A phenylalanine on one of the target's helices stood out at this site, with lysine and glutamate side chains along the next turns and the proline at the end of the chain nearby. The target was a SnoaL-like domain-containing protein from Alphaproteobacteria, possibly a single domain of it, and the binder was a helical minibinder of 94 residues. All structures and binding outcomes here were computed, and none came from an assay.

Target sequence: MRANKNTEKLAIQSLFDYIKNFNEKDKDKILNCLHFPHIAQSGENDPKVYKNKEEIWSYLGFLLEKLETEENWDHSTLDKVEVINSSEDVVHCNIEFNRRDKKNQSYAMAKGIFVATKKSGRWGLQMRIMMPASDGQKMLLAGDKIIP

Starting binder sequence: SREEKIEKLRKKLVFKAKLMVFVYGGEEHLEEAKELGKEVFDAIIAAGSEEKARELLRELEEMLLPFVKEENREEYREYMEEAIEKFIELLKEV

Predicted structure:
Amino acid sequence: MRANKNTEKLAIQSLFDYIKNFNEKDKDKILNCLHFPHIAQSGENDPKVYKNKEEIWSYLGFLLEKLETEENWDHSTLDKVEVINSSEDVVHCNIEFNRRDKKNQSYAMAKGIFVATKKSGRWGLQMRIMMPASDGQKMLLAGDKIIP
Amino acid sequence: SREEKIEKLRKKLVFKAKLMVFVYGGEEHLEEAKELGKEVFDAIIAAGSEEKARELLRELEEMLLPFVKEENREEYREYMEEAIEKFIELLKEV
């Protein structure tokens, strides 16, 4: 089952909007790109459910600060978005994601599934399921426990 | 510039203080960790010596300890001691 191309385009745009707002470090705009409860899971870890904006910002705020202070992060890119399944209100996307330095060079890559849903007339990111692009690459991803 | 390097180091120390309290003590005392990190960094810059910087960083370790859960204190100290020496090396480059 697939939605029409315009529906998929709007869902895909919501994923790019999330990345753009994250790169701009705009808390309210980042959070307004999400739907709740928001589900995150990486690797073999148990999924985490964030019930509201406050819960997920405890994670995303620390992630953003860690990227800025302990890594050479300048921005992230969503370099592959491929629709796997879609319906009128739900789109599943296979994604590839890179963290990049000021020279636009990737230093960490992840793959996964982003799920966008349409609720109350708005497309938003409902689920982020990720893994590092290669075994042995360490990077803090959706739902991971923050460690020192 | 030297000023830019100092501000980056300030952010690093403040973040490390918050991170250590977050990981080993939870979210309740993050603002206190942030303020202590700022105060200690300012004192380090004012003191201008490696010996004083190390002493002040060890004082920060002790000031944050009450925010750390009792069962986590041994691991907290291990990581803080390592972080202190790494931060001292960064200070030498300024």
């Amino acid at each position: 089952m697939r939605a029409n191309k315009n529906t998929e385009k709007l869902a895909i745009q919501s994923l790019f909007d999330y990345i753009k707002n994250f790169n701009e470090k705009d808390k309210d705009k980042i959070l307004n790109c999400l739907h709740f409860p928001h589900i995150a899971q990486s690797g073999e870890n148990d999924p985490k459910v964030y019930k509201n904006k406050e819960e997920i910002w405890s994670y995303l705020g620390f992630l953003l600060e860690k990227l800025e202070t302990e890594e050479n992060w300048d921005h992230s890119t969503l370099d592959k978005v491929e629709v796997i399944n879609s319906s009128e209100d739900v789109v599943h996307c296979n994604i590839e994601f890179n963290r990049r330095d000021k020279k636009n060079q990737s230093y960490a890559m992840a793959k996964g599934i982003f799920v966008a849903t349409k609720k109350s007339g708005r497309w938003g990111l409902q689920m982020r399921i990720m893994m590092p692009a290669s075994d042995g690459q360490k990077m803090l991803l959706a739902g991971d426990k923050i460690i020192p | 510039s030297r000023e830019e390097k100092i501000e980056k180091l300030r952010k690093k120390l403040v973040f490390k203080a918050k991170l250590m309290v977050f990981v080993y003590g939870g979210e309740e005392h993050l603002e206190e960790a942030k303020e202590l990190g700022k105060e200690v960094f300012d004192a380090i810059i004012a003191a201008g010596s490696e010996e004083k910087a190390r002493e002040l960083l060890r004082e920060l370790e002790e000031m944050l300890l009450p925010f750390v859960k009792e069962e986590n204190r041994e691991e907290y100290r291990e990581y803080m001691e390592e972080a202190i020496e790494k931060f001292i090396e960064l200070l030498k480059e300024v």

In the starting model, the binder's first helix lay against the target's Phe62, Glu65, Lys66, Thr69 and Glu70, and reached its terminal Pro148. Each variant was built from the best design so far, called the working design, and compared with it. All replacements were in the binder.

## Variant 1

If Lys16Gln + Leu30Ile were made, the prediction ran, binding would probably be untouched. On the first helix, Gln16 reduced a salt bridge with the target's Glu70 to a hydrogen bond, but the binder's Lys12 formed a new bridge there, perhaps compensating. Ile30, on the second helix, touched the target's Phe62 as leucine had. The pair was not kept.

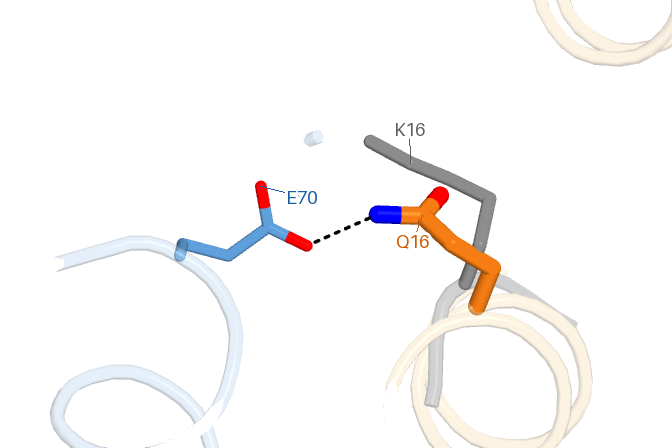
Lys16Gln beside the target's Glu70, with the old side chain in gray, the new one in orange and target residues in blue. Only one of the repeated predictions is pictured each time, with dashes for its possible hydrogen bonds; a bond that most other predictions lack is treated as absent in the text.

## Variant 2

Phe15Leu was evaluated, and this binder was predicted to bind about as strongly as the working design. Phe15, on the first helix, had lain across the target's Phe62, Glu65, Lys66, Thr69 and Glu70, and the smaller leucine reached all but Glu70. The binder's Leu19 gained contact with the target's Lys66, while its Tyr79 left Pro148. An aromatic ring seemed dispensable here, but Phe15 stayed.

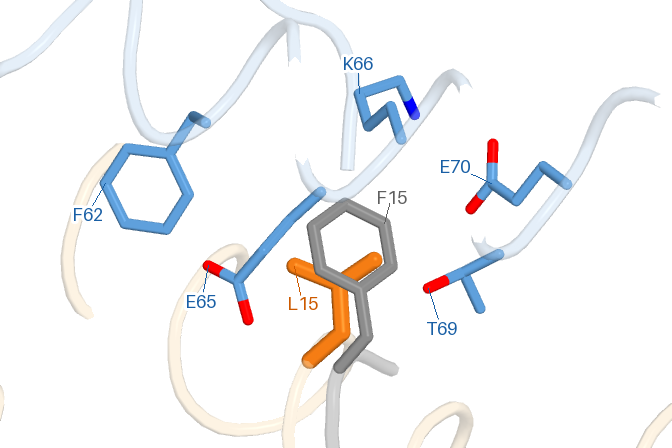
Phe15Leu with the target's Phe62, Glu65, Lys66, Thr69 and Glu70.

## Variant 3

It seemed from the model that Val23Pro + Tyr24His bound less strongly than the working design. Both original residues had rested against the target's Pro148, and the variant could not be placed reliably. Proline may have disrupted the end of the first helix, though the histidine could also have contributed. Both were dropped.

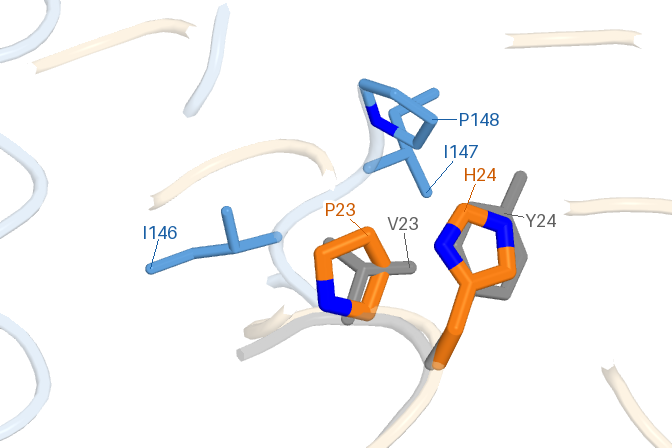
Val23Pro + Tyr24His laid onto the earlier design's pose, with the target's Ile146, Ile147 and Pro148.

## Variant 4

For Val23Asn + Leu30Val, the predicted binding verdict was neutral. Asn23 exchanged valine's nonpolar contact with the target's Pro148 for a hydrogen bond to the backbone of Ile146, and Val30 still met Phe62. The binder's Leu19 picked up Ile146, while its Phe15 lost Thr69. The target's tail apparently accepted a polar neighbor, but the working design was unchanged.

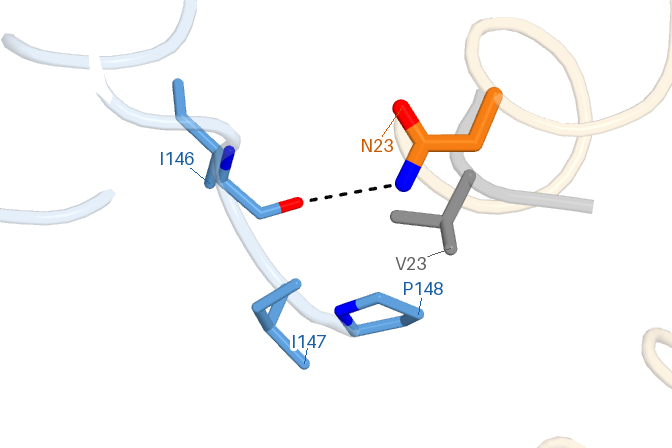
Val23Asn with the target's Ile146, Ile147 and Pro148.

## Variant 5

With Lys18Leu + Glu27Leu, binding would probably have been severely compromised, according to the model. Lys18, on the first helix, had leaned on the target's Phe62 and formed a salt bridge with Glu65. Glu27, in the following loop, had hydrogen-bonded to the target's Ser58. Leucine could supply neither polar interaction, and no trustworthy arrangement emerged. The pair was discarded, with the effects of its two replacements unseparated.

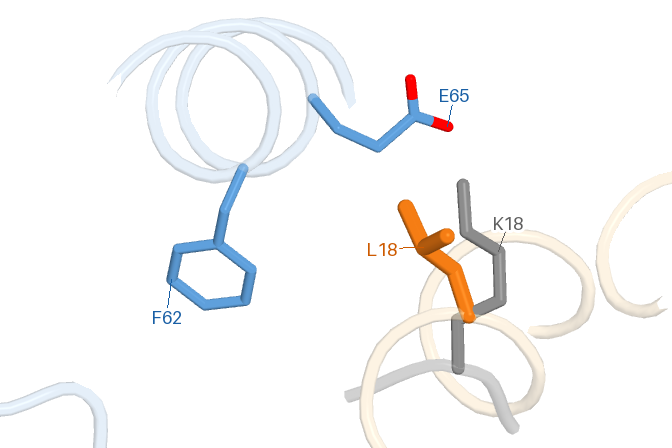
Lys18Leu with the target's Phe62 and Glu65.

## Variant 6

Evaluation of Phe15Trp + Glu27Arg gave weaker predicted binding than the working design. The binder's position became uncertain, leaving no new contacts to read. Tryptophan may have been too bulky for phenylalanine's place against the target helix, or arginine may have been a poor substitute for the glutamate that bonded to the target's Ser58. Neither was retained.

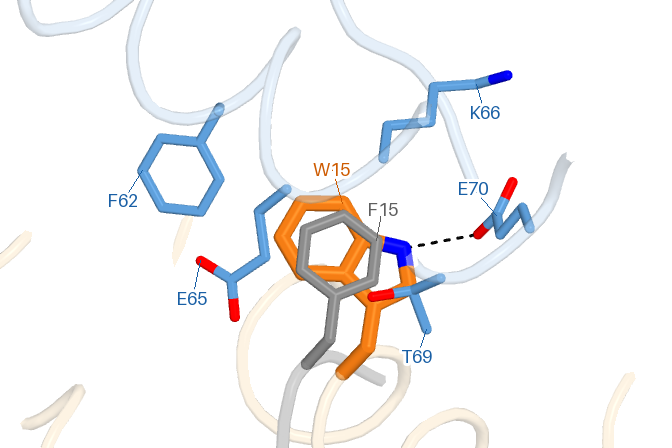
Phe15Trp with the target's Phe62, Glu65, Lys66, Thr69 and Glu70.

## Variant 7

The Phe15Met variant appeared, in the prediction, to bind far less strongly than the working design. Phenylalanine's broad contact with the target helix gave way to an unreliable model. Since leucine had been tolerated, loss of the ring alone could not explain this. Methionine's flexible, unbranched chain perhaps filled the space less well. Phe15 remained.

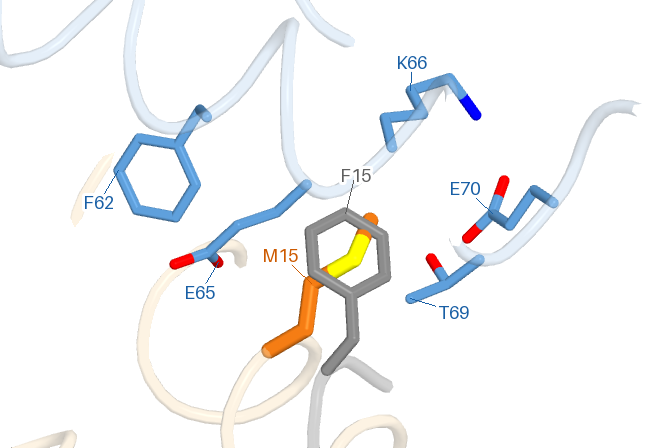
Phe15Met with the target's Phe62, Glu65, Lys66, Thr69 and Glu70.

## Variant 8

Looking at Leu19Tyr, the computed binding verdict was unfavorable. Leu19, on the first helix, had touched the target's Pro148, and with tyrosine the complex could not be modelled with confidence. A large, rigid ring may have fitted badly between the target's helix and tail. The replacement was set aside.

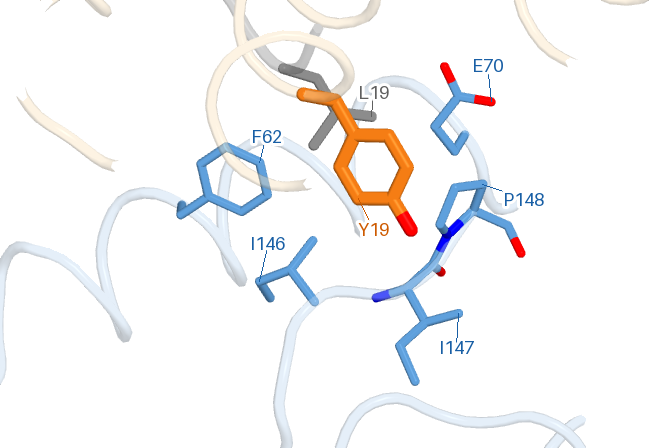
Leu19Tyr with the target's Phe62, Glu70, Ile146, Ile147 and Pro148.

## Variant 9

If Lys18Ala were made, binding would be expected to suffer greatly. Alanine had neither the length to cover the target's Phe62 nor the charge to pair with Glu65, and no dependable binding position was found. This lone replacement suggested that losing the lysine could have sufficed to explain variant 5 as well. Lys18 stayed.

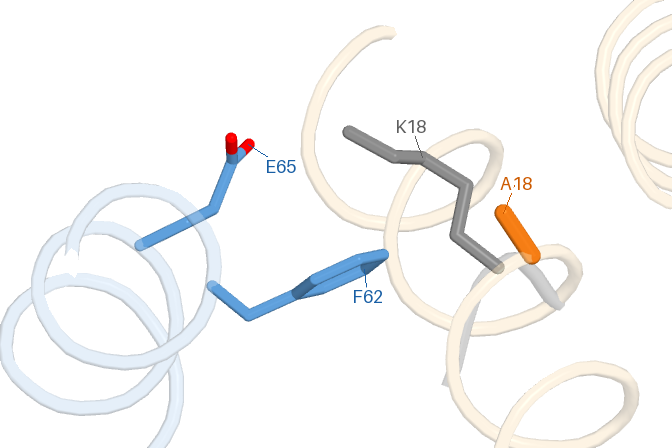
Lys18Ala with the target's Phe62 and Glu65.

## Variant 10

Leu19Glu was evaluated, and the binder was predicted to bind more strongly than the working design. Glutamate kept leucine's contact with the target's Pro148, reached Phe62 and formed a salt bridge with Lys66. That pairing apparently outweighed both the nearby like charge of the target's Glu70 and the loss of contact between the binder's Leu30 and Phe62. This became the working design.

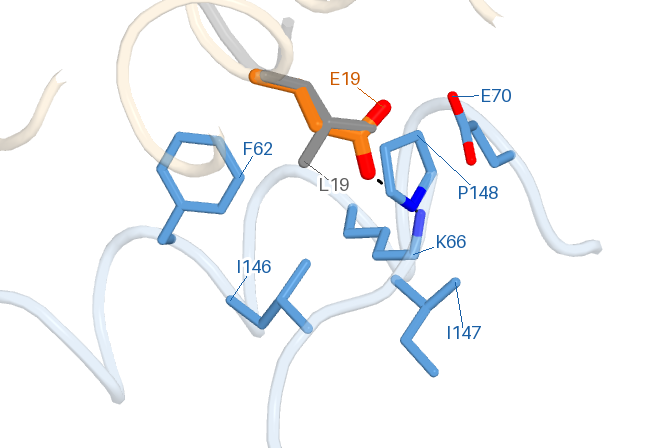
Leu19Glu with the target's Phe62, Lys66, Glu70, Ile146, Ile147 and Pro148.

## Variant 11

In the model, Phe22Arg + Val23Tyr seemed to bind more strongly than the working design. Late in the first helix, Arg22 kept phenylalanine's contact with the target's Phe62 but gave up Ile146. Val23 had by then touched the target's Ile146 and Pro148, whereas Tyr23 spread across Lys145, Ile147 and Pro148. The binder's Lys18 regained Phe62, and its Tyr24 left Pro148.

Wider coverage of the tail may have helped, as may a cationic group near the Phe62 ring. Neither replacement was tested alone, and both were carried forward.

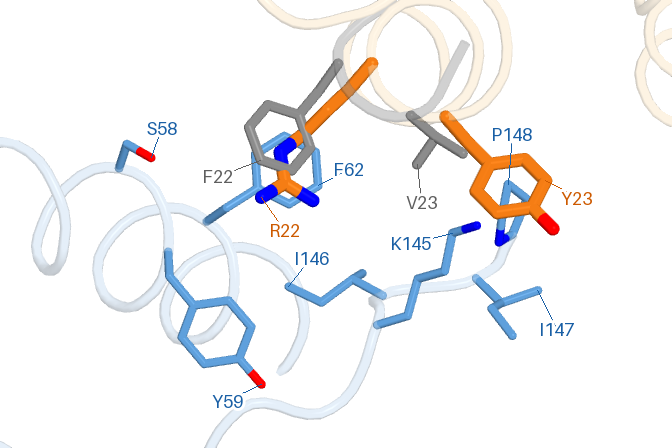
Phe22Arg + Val23Tyr with the target's Ser58, Tyr59, Phe62 and Lys145 through Pro148.

## Variant 12

For Glu19Met + Tyr23His, the predicted binding verdict was strongly unfavorable. Met19 still touched the target's Phe62 and Pro148 but could not bridge to Lys66. The smaller His23 kept Ile147 and Pro148 while losing Lys145. Either loss could have mattered, and relief of the like charge near the target's Glu70 evidently did not compensate. The pair was rejected.

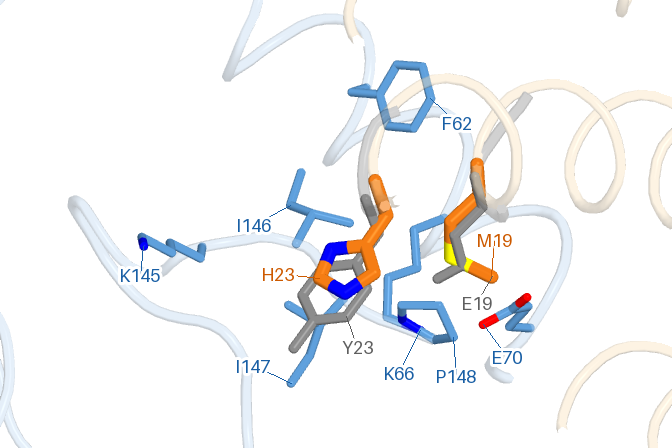
Glu19Met + Tyr23His with the target's Phe62, Lys66, Glu70 and Lys145 through Pro148.

## Variant 13

With Met20Ile + Lys86Arg, binding would probably have been improved, by the prediction. Ile20, on the first helix, met the target's Pro148 as methionine had, and position 86, on the fourth, had no lasting target contact with either residue. The binder's Tyr79 came against Pro148, while its Lys16 drew near the like-charged target Lys66. Snugger packing around the proline was a possible reason, though neither replacement could be credited alone. Both entered the working design.

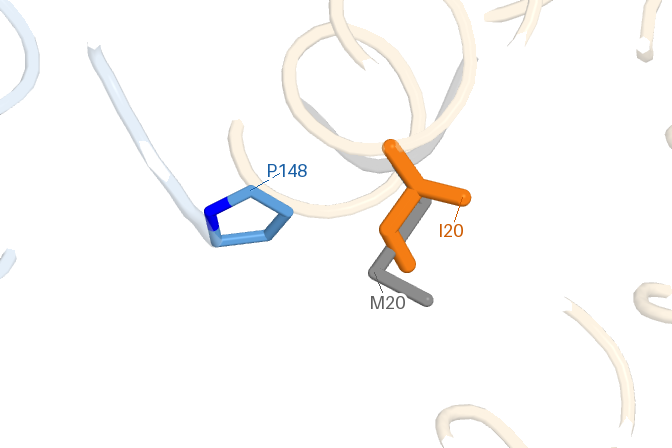
Met20Ile with the target's Pro148.

## Variant 14

On evaluation, Glu19Lys + Tyr79His was predicted to bind more weakly than the working design. Lys19 kept contact with the target's Phe62, Ile146 and Pro148 but switched its salt bridge from Lys66 to Glu70. The binder's Lys16 lost its own bridge to Glu70 and moved away from Lys66. His79, on the fourth helix, still touched Pro148, but Ile20 no longer did. The two binder lysines may have competed for one carboxylate, although the histidine's share was unknown. Neither replacement was kept.

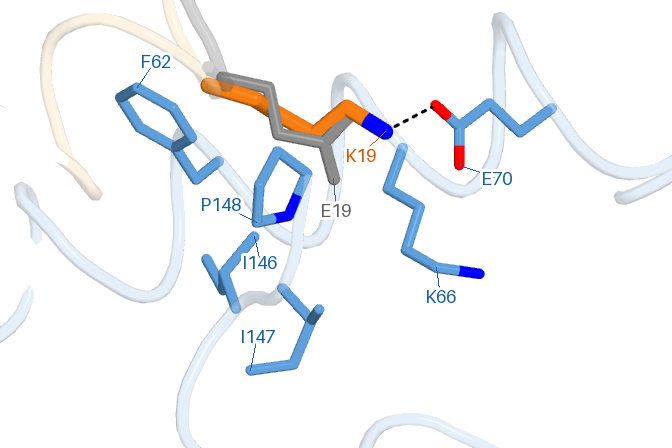
Glu19Lys with the target's Phe62, Lys66, Glu70, Ile146, Ile147 and Pro148.

## Variant 15

The Lys11Arg + Glu89Lys variant seemed, as modelled, to bind about as strongly as the working design. Lys11, on the first helix, had made no persistent target contact, whereas arginine bridged to the target's Glu68 and touched Thr69. Position 89, on the fourth helix, stayed out of the interface. An exposed salt bridge at the rim may have been worth little in competition with water. The pair was not adopted.

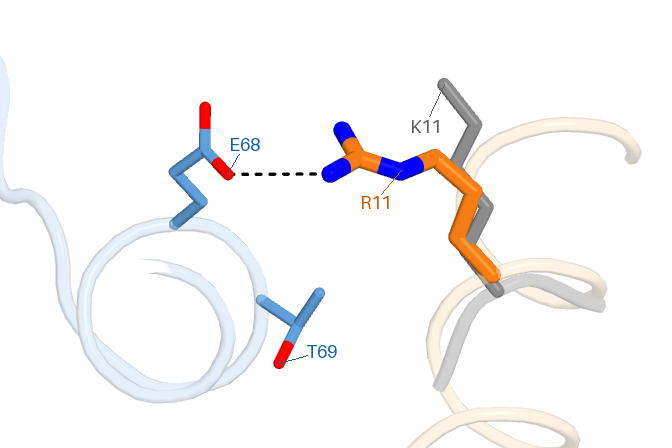
Lys11Arg with the target's Glu68 and Thr69.

## Variant 16

Looking at Lys38Asn + Ser49Asp, the computed binding verdict was favorable. Neither position 38, on the second helix, nor position 49, in a loop, held a steady contact with the target before or after, so the contacts did not explain the gain. Both replacements were kept.

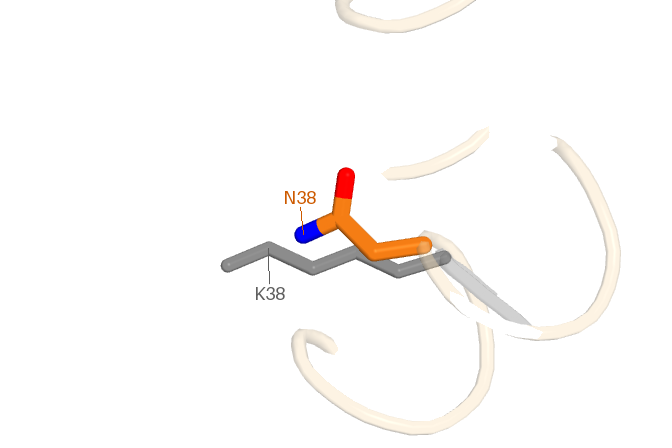
Lys38Asn, with no target residue close enough to be drawn.

## The final design

Variant 16 was the best overall, with a confidently modelled interface and far better predicted binding than the start. It carried Leu19Glu + Met20Ile + Phe22Arg + Val23Tyr + Lys38Asn + Ser49Asp + Lys86Arg.

Final binder sequence: SREEKIEKLRKKLVFKAKEIVRYYGGEEHLEEAKELGNEVFDAIIAAGDEEKARELLRELEEMLLPFVKEENREEYREYMEEAIERFIELLKEV

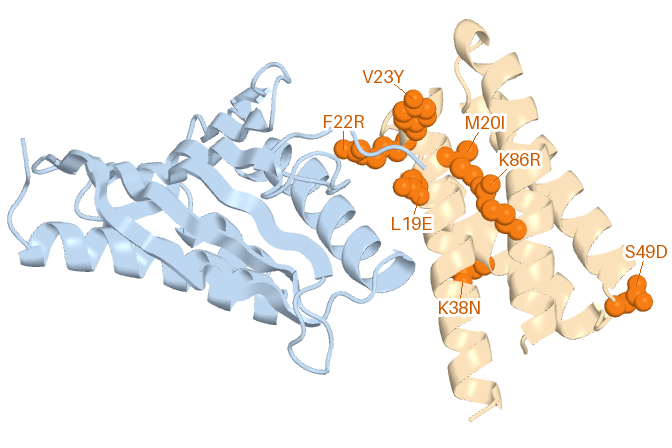
The final complex, with the target pale blue, the binder pale orange and the side chains that differ from the start as orange spheres.

## What the target wanted

The predictions favored a binder helix that surrounded the target's Phe62 and matched the charges beside it. Position 15 suited phenylalanine or leucine. Position 18 called for lysine, long enough to cover the ring and pair with the target's Glu65. Position 19 did best as glutamate facing the target's Lys66, the only gain traced to a single replacement. Arg22 also met Phe62, while the binder's Lys16 paired with Glu70 and its Lys12 bonded to the backbone of Thr69.

At the target's tail, the predictions favored nonpolar and aromatic surface around Pro148, supplied by the binder's Ile20, Tyr23 and Tyr79, with Tyr23 extending to Lys145 and Ile147.

They argued against methionine at binder position 15, alanine at 18 and tyrosine at 19. Tryptophan at 15, leucine at 18, methionine or lysine at 19, and proline or histidine at 23 were also suspect, though each was tested only in a pair, as were the unfavorable changes at 24, 27 and 79.